A nanobody against a BolA-like protein from Panagrolaimidae

The target is a BolA-like protein from the nematode family Panagrolaimidae, or possibly one domain of it. The site combines a helix near the N-terminus, the loop that follows, and a second helical stretch further along the chain.

Target sequence: MTTQQTIKEKLELNLDTDIVQVHDLSDGCGDKYDIVVAAARFKDMNTLARHRLIHSILKQELKFAHAVTLHTFSIEEYEKAVEFQIPKKKVLESLEDPKSA

Starting nanobody: QVQLVESGGGLVQAGGSLRLSCAASGFTSSDPIMAWFRRAPGKEREFVAAISGRRGSAYYADSVKGRFTISRDHAKNTVSLQMNSLRPEDTAVYYCAALREGDVDTDTEESYAYWGQGTRVTVSA

This is the structural model for those sequences.
């Protein structure tokens, strides 16, 4: 999947993170995305600033999308979300497309 | 203050390999995103590859994906481009560049604040 993989790679590059999950909810049409990303860069950034940054990174990849859902975390927020939800695998699966199982 | 110096260019036969190196100095803070661009004769500079500051996440132009590998050695402050399966169309001057703080368009040359002088790669048929 080229566009979904491009989104993942650009977020990993720009945000210096490997905690990126991209789900194309439109069966490959590129119309609807659900994106989970955790990055150290997000520390002390509010949600609006995080979303603006992500949209600036992905302006070409998301220009035709009707719906984009962003789930953003600082590293501390992500670790707390995973640690609180035992087992850790369950938390990740609830944030990811089923294909990652 | 910031200096980027490329090396490793040369003449190579098609199908061959070459490794470019970029020595970086003068950066005062965190490791910026680094990239390689190239300029073929008579053409505009184009993006080749970029690498993240710390984790080494890489992004490649479609034309080089699978043949080129960008890597980073933080101890030596160097960025390298391993070029395999070289083709005549890879003939270009290759430039090392560092992304301007705050910019996000990693494949756009205008987003890069610092540039080396380039190293020439010639791939013969």
């Amino acid at each position: 999947m080229t566009t979904q993989q491009t989104i993942k790679e650009k977020l990993e590059l720009n945000l210096d993170t490997d905690i990126v999950q991209v789900h194309d909810l439109s069966d490959g049409c590129g119309d609807k995305y659900d994106i989970v990303v955790a990055a150290a860069r997000f520390k002390d950034m509010n949600t609006l600033a995080r979303h603006r940054l992500i949209h600036s990174i992905l302006k070409q990849e998301l220009k035709f999308a009707h719906a984009v859902t962003l789930h953003t975390f600082s590293i501390e927020e992500y670790e707390k979300a995973v640690e609180f939800q035992i087992p850790k695998k369950k938390v990740l699966e609830s944030l990811e497309d089923p294909k990652s199982a | 203050q910031v200096q980027l110096v490329e090396s490793g260019g040369g003449l190579v036969q098609a199908g061959g390999s070459l490794r470019l190196s970029c020595a970086a100095s003068g950066f005062t803070s965190s490791d910026p995103i680094m990239a390689w661009f190239r300029r073929a004769p008579g053409k505009e500079r184009e993006f080749v590859a970029a690498i993240s500051g710390r984790r080494g996440s890489a992004y490649y132009a479609d034309s080089v994906k699978g043949r080129f590998t960008i890597s980073r050695d933080h101890a030596k402050n160097t960025v390298s481009l391993q070029m395999n399966s070289l083709r005549p169309e890879d003939t270009a001057v290759y430039y090392c560049a560092a992304l301007r703080e705050g910019d996000v368009d990693t494949d756009t040359e205008e987003s890069y604040a610092y540039w080396g002088q380039g190293t020439r790669v010639t791939v013969s048929a």

Numbering is sequential along each chain and follows no antibody scheme. All structures and effects on binding here come from a prediction model, not from experiment.

In the starting model, the binder's I33, A50, S52, Y59 and T106 gather around target L13. CDR2 also meets the acidic loop carrying target D16 and D18, while CDR3 reaches target K10, S56 and I57. Each trial makes one substitution in the parent, the best design so far.

Trial 1 changes CDR2 with S52D, and the predicted outcome is a large decline. The serine lies against target L13 and D16 and hydrogen-bonds to D16, whereas the variant cannot be placed reliably. Aspartate probably replaces a hydrogen-bond donor with a charge that repels D16.

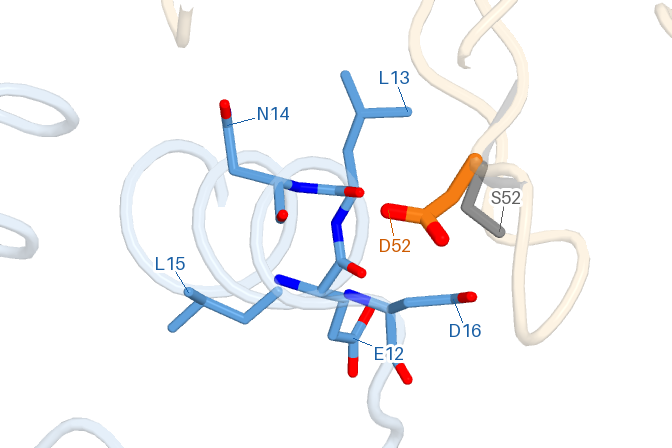
S52D laid onto the parent's pose, with the old side chain gray, the new one orange, and target residues, including L13 and D16, blue. These views use one predicted model apiece and draw its polar contacts as dashes; a bond that most other predictions lack is treated as absent in the text.

In trial 2, D105Y in CDR3 is modelled as strongly unfavorable. The aspartate only grazes target S56, yet with tyrosine no convincing complex forms. Lost charge or added bulk could be responsible, but so slight a contact does not explain the result.

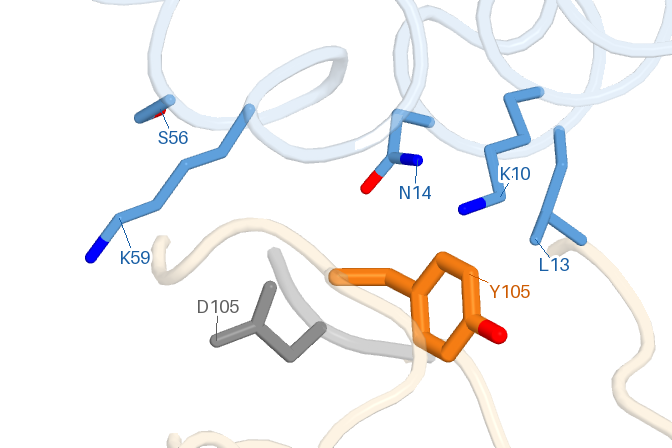
D105Y with target K10, L13, N14, S56 and K59.

For trial 3, A50T in CDR2, the computed call is far worse. Alanine rests on target L13, and with threonine the binding mode becomes uncertain. I suspect there is no room here for a branched, partly polar side chain.

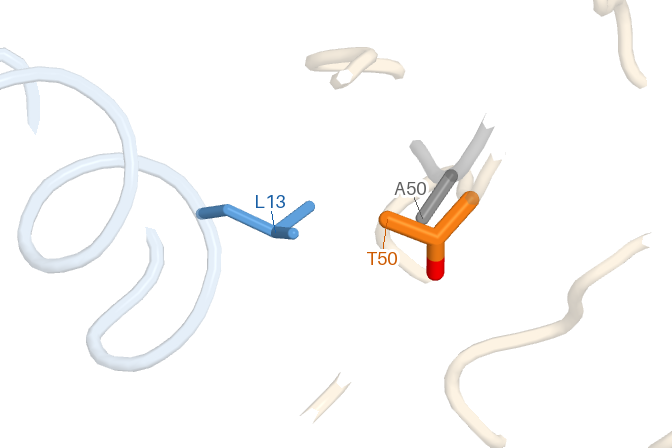
A50T with target L13.

Trial 4 introduces I33W in CDR1, and predicted binding falls sharply. Isoleucine makes an aliphatic contact with target L13, while the tryptophan variant finds no dependable placement. Both residues are hydrophobic, so the size and shape of the indole are the likelier problem.

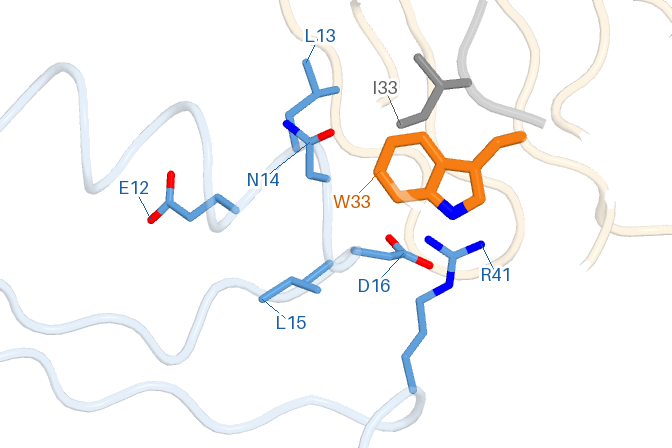
I33W with target residues including L13, N14 and D16.

S111G in CDR3, trial 5, is favorable in the model and is carried forward. Neither serine nor glycine keeps a contact with the target, so the interface offers no explanation. Glycine may let the loop adopt a more suitable backbone conformation.

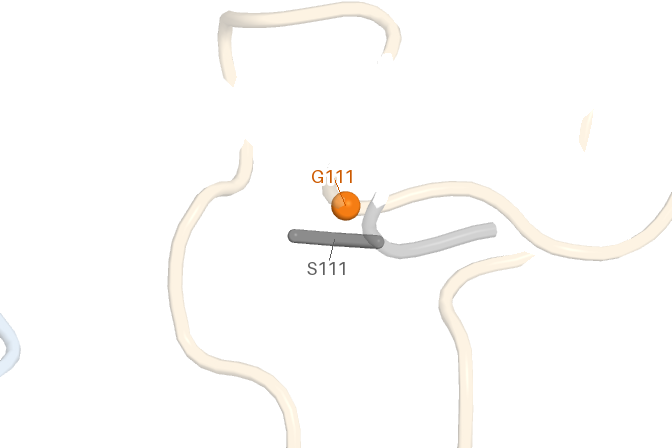
S111G, with no target residue near enough to be drawn.

Trial 6 is V104Q in CDR3, predicted to be worse than the new parent. Valine sits against target S56 and I57. Glutamine keeps the contact with I57, reaches target L53 and hydrogen-bonds to S56. That bond may not repay the cost of desolvating and ordering a flexible polar side chain.

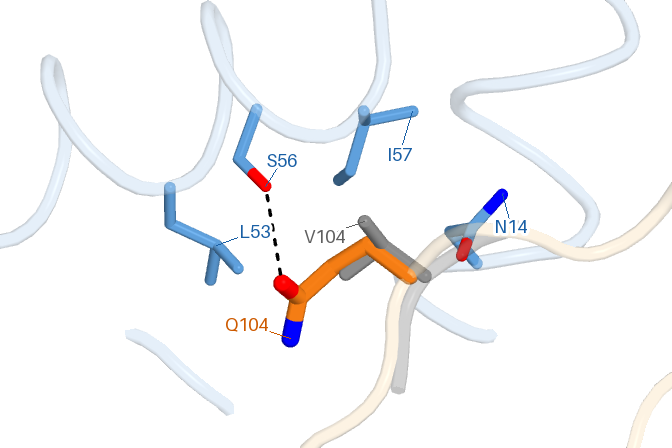
V104Q with target N14, L53, S56 and I57.

Trial 7 changes the same position with V104I, and the expected outcome is a large decline. Isoleucine touches target S56 and I57 just as valine does, so the contacts leave this unexplained. Together with the glutamine result, it suggests that side chains longer than valine fit poorly, whatever their polarity.

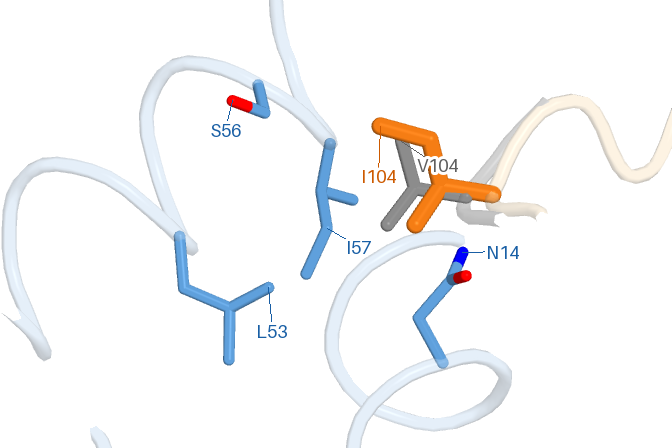
V104I with target N14, L53, S56 and I57.

In trial 8, S57D in CDR2 is computed to be strongly unfavorable. Like serine, aspartate lies against target E12, but it brings a negative charge close to both E12 and D16. The hydrogen bond from binder S52 to target D16 also disappears, so repulsion plausibly disturbs the neighboring interface too.

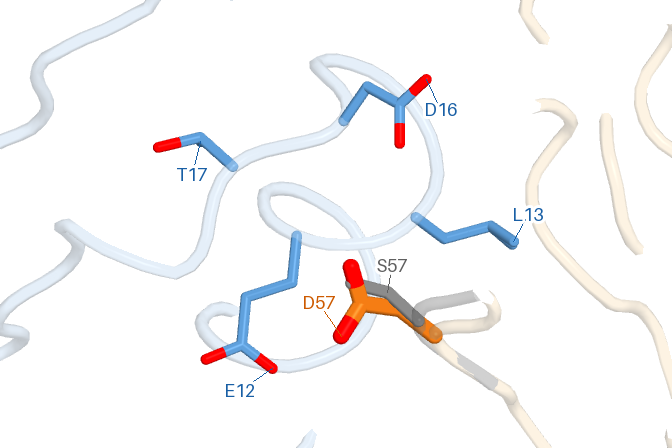
S57D with target E12, L13, D16 and T17.

For trial 9, T106L in CDR3, the prediction is far worse. Threonine contacts target L13, and with leucine the model no longer settles on a complex. Pairing two leucines is reasonable chemistry, but the longer side chain probably crowds this spot.

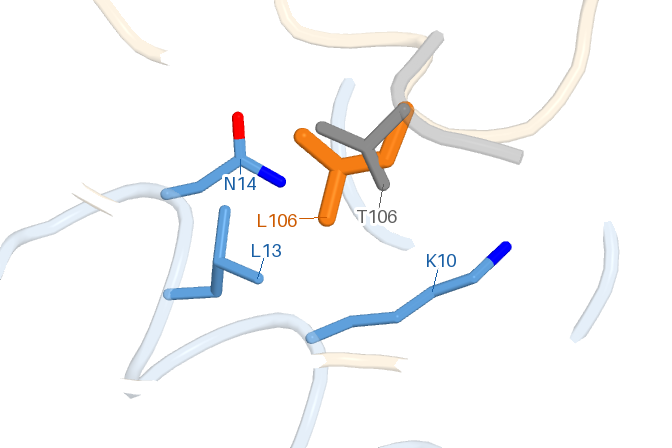
T106L with target K10, L13 and N14.

Trial 10 brings G56R into CDR2, and modelled binding declines. Glycine just brushes target D16. Arginine finds no lasting partner despite the nearby acids, and binder R55 loses its packing against target D18. The turn may depend on glycine's backbone freedom.

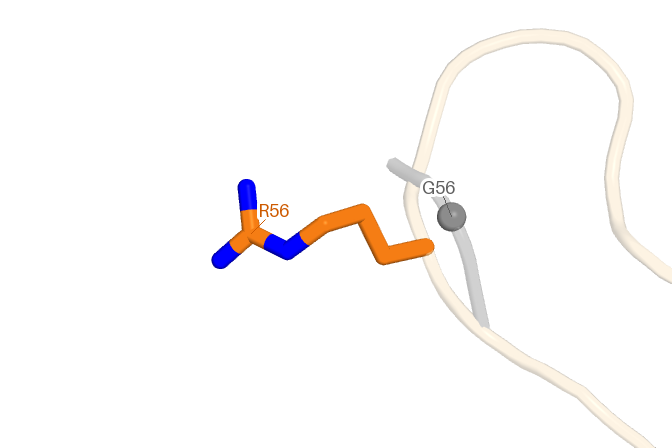
G56R, with no target residue near enough to be drawn.

G53P in CDR2, trial 11, is predicted to be favorable and joins S111G in the parent. Where glycine hardly reaches target D16, the proline ring rests against it. Proline may also stiffen the segment in which binder S52, R54 and R55 hydrogen-bond to that aspartate.

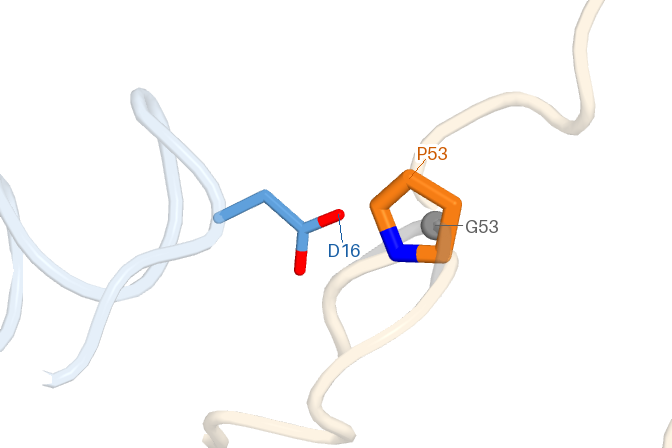
G53P with target D16.

Trial 12 is R55E in CDR2, and the model calls it worse. Glutamate preserves the backbone hydrogen bond to target D16 and the packing against D16 and T17. However, arginine's packing and salt bridge with target D18 give way to two neighboring negative charges, which likely accounts for the loss.

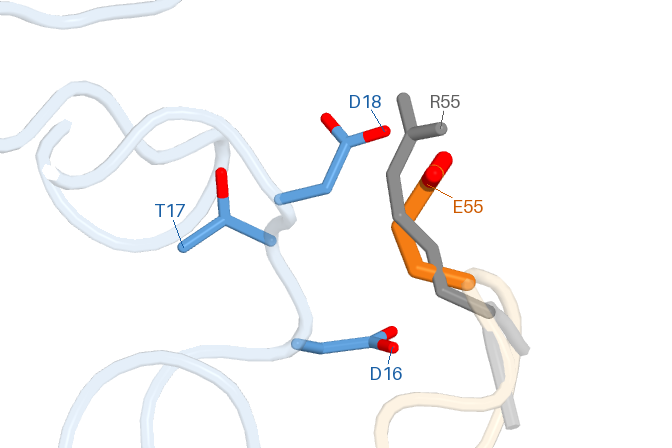
R55E with target D16, T17 and D18.

Trial 13 makes the substitution S57K, giving a predicted improvement that is carried forward. Lysine keeps serine's contact with target E12, extends to target T17 and D18, and forms a salt bridge with D18, although binder R55 gives up its contact with T17. Set beside S57D, this suggests that the position rewards a charge complementary to the acidic patch.

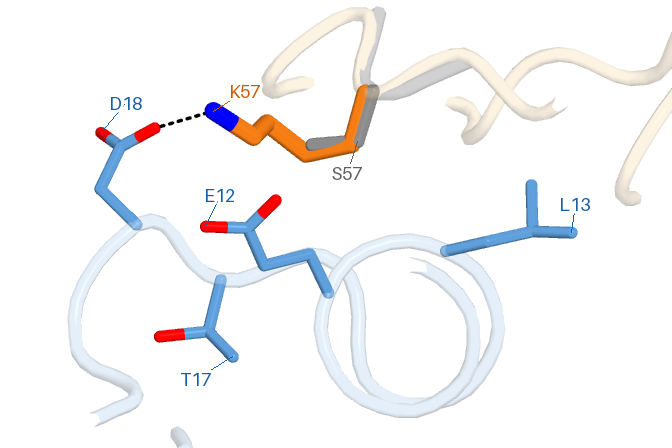
S57K with target E12, L13, T17 and D18.

In trial 14, A50M is modelled as strongly unfavorable. The parent's alanine sits against target L13, whereas the methionine variant has no trustworthy binding mode. Since both branched threonine and flexible, nonpolar methionine fare badly, lack of space is the simplest reading.

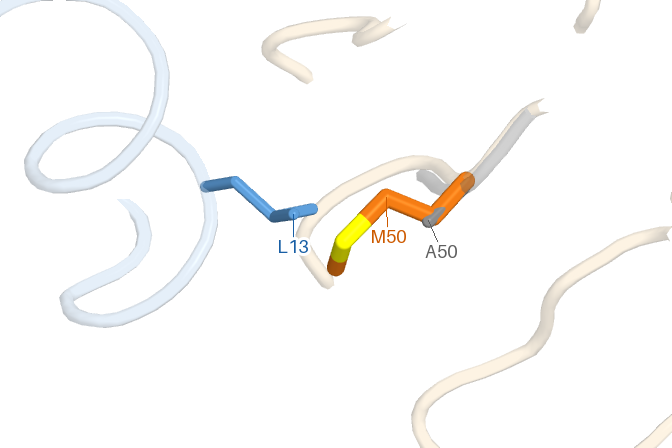
A50M laid onto the parent's pose, with target L13.

For trial 15, Y59D in CDR2, the computed call is worse. In this parent, tyrosine lies along target T6, E9 and K10. Aspartate loses that packing and sets a like charge near E9. Binder K65 also loses its contact with target M1, and binder D107 its salt bridge to target K10, so the ring may help seat the helix for other residues.

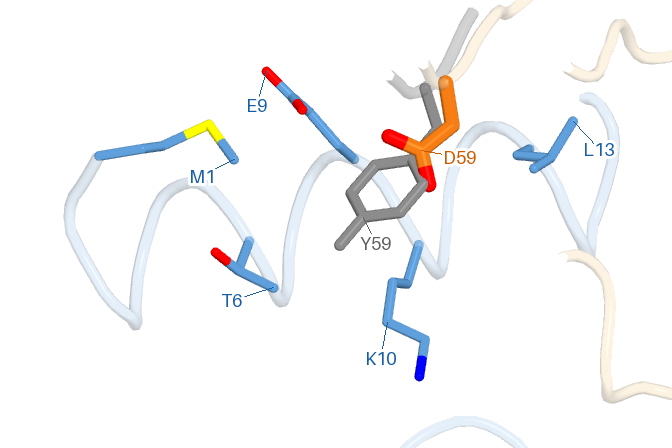
Y59D with target M1, T6, E9, K10 and L13.

Trial 16 introduces S52L, and expected binding drops steeply. Leucine cannot reproduce serine's hydrogen bond to target D16, and the variant's placement is uncertain. Unlike aspartate, it adds no charge, so the shared problem is probably the missing hydroxyl, extra bulk beside target L13 and D16, or both.

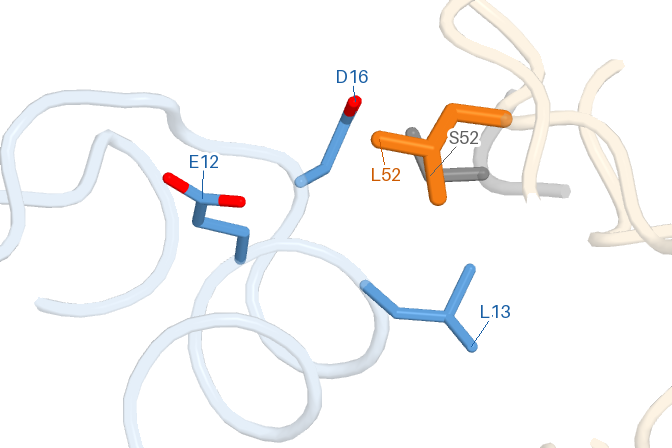
S52L with target E12, L13 and D16.

T108S in CDR3, trial 17, has essentially no predicted effect, and the parent keeps threonine. Neither side chain holds a contact with the target, which is consistent with a dispensable methyl group.

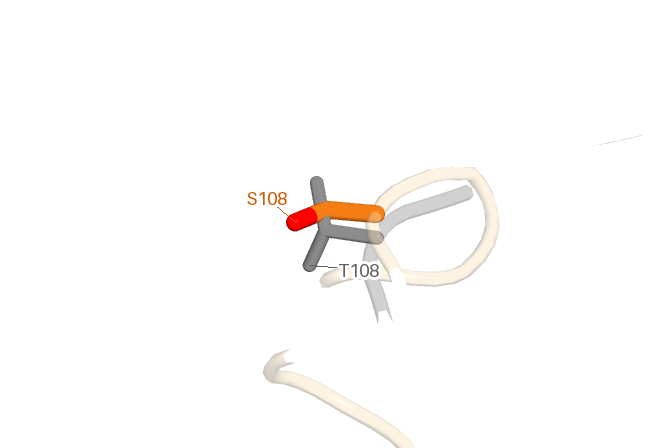
T108S, with no target residue near enough to be drawn.

The best design overall carries G53P, S57K and S111G. It is predicted to be far better than the starting nanobody, and its interface is modelled with confidence.

Final sequence: QVQLVESGGGLVQAGGSLRLSCAASGFTSSDPIMAWFRRAPGKEREFVAAISPRRGKAYYADSVKGRFTISRDHAKNTVSLQMNSLRPEDTAVYYCAALREGDVDTDTEEGYAYWGQGTRVTVSA

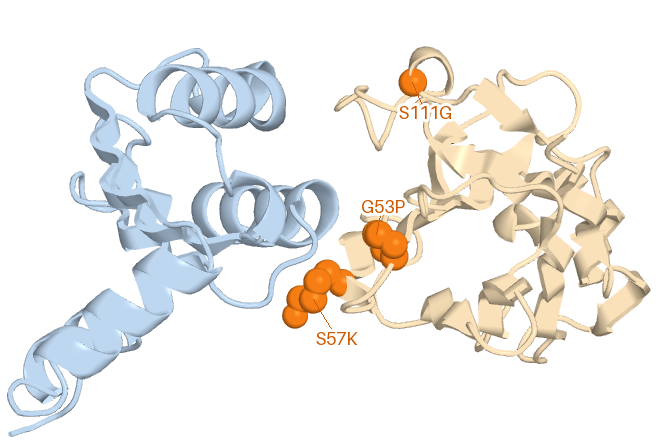
The final complex, with the target pale blue, the binder pale orange, and G53P, S57K and S111G marked by orange spheres.

The predictions favor a close fit around target L13, with an aliphatic residue at binder I33 and compact ones at A50 and T106. Every enlargement tried there is modelled as costly, and binder V104 likewise appears to need its short nonpolar side chain against target S56 and I57. Along the target's first helix, the favored arrangement is the binder's aromatic Y59, accompanied by salt bridges from binder K65 to target E9 and from binder D107 to target K10. Binder D105, which pairs with target K59 in the final model, is better kept than exchanged for tyrosine.

At the acidic loop, the predictions favor a small hydroxyl at binder position 52 and proline at 53, with the backbone of 54 and 55 hydrogen-bonding to target D16. Long, positive side chains at binder 55 and 57 complement target D18. Glycine is preferred to arginine at binder 56 and to serine at 111, perhaps for loop shape. On this evidence, avoid acidic residues at binder 52, 55, 57 and 59, added bulk around target L13, and positive charge where it finds no partner.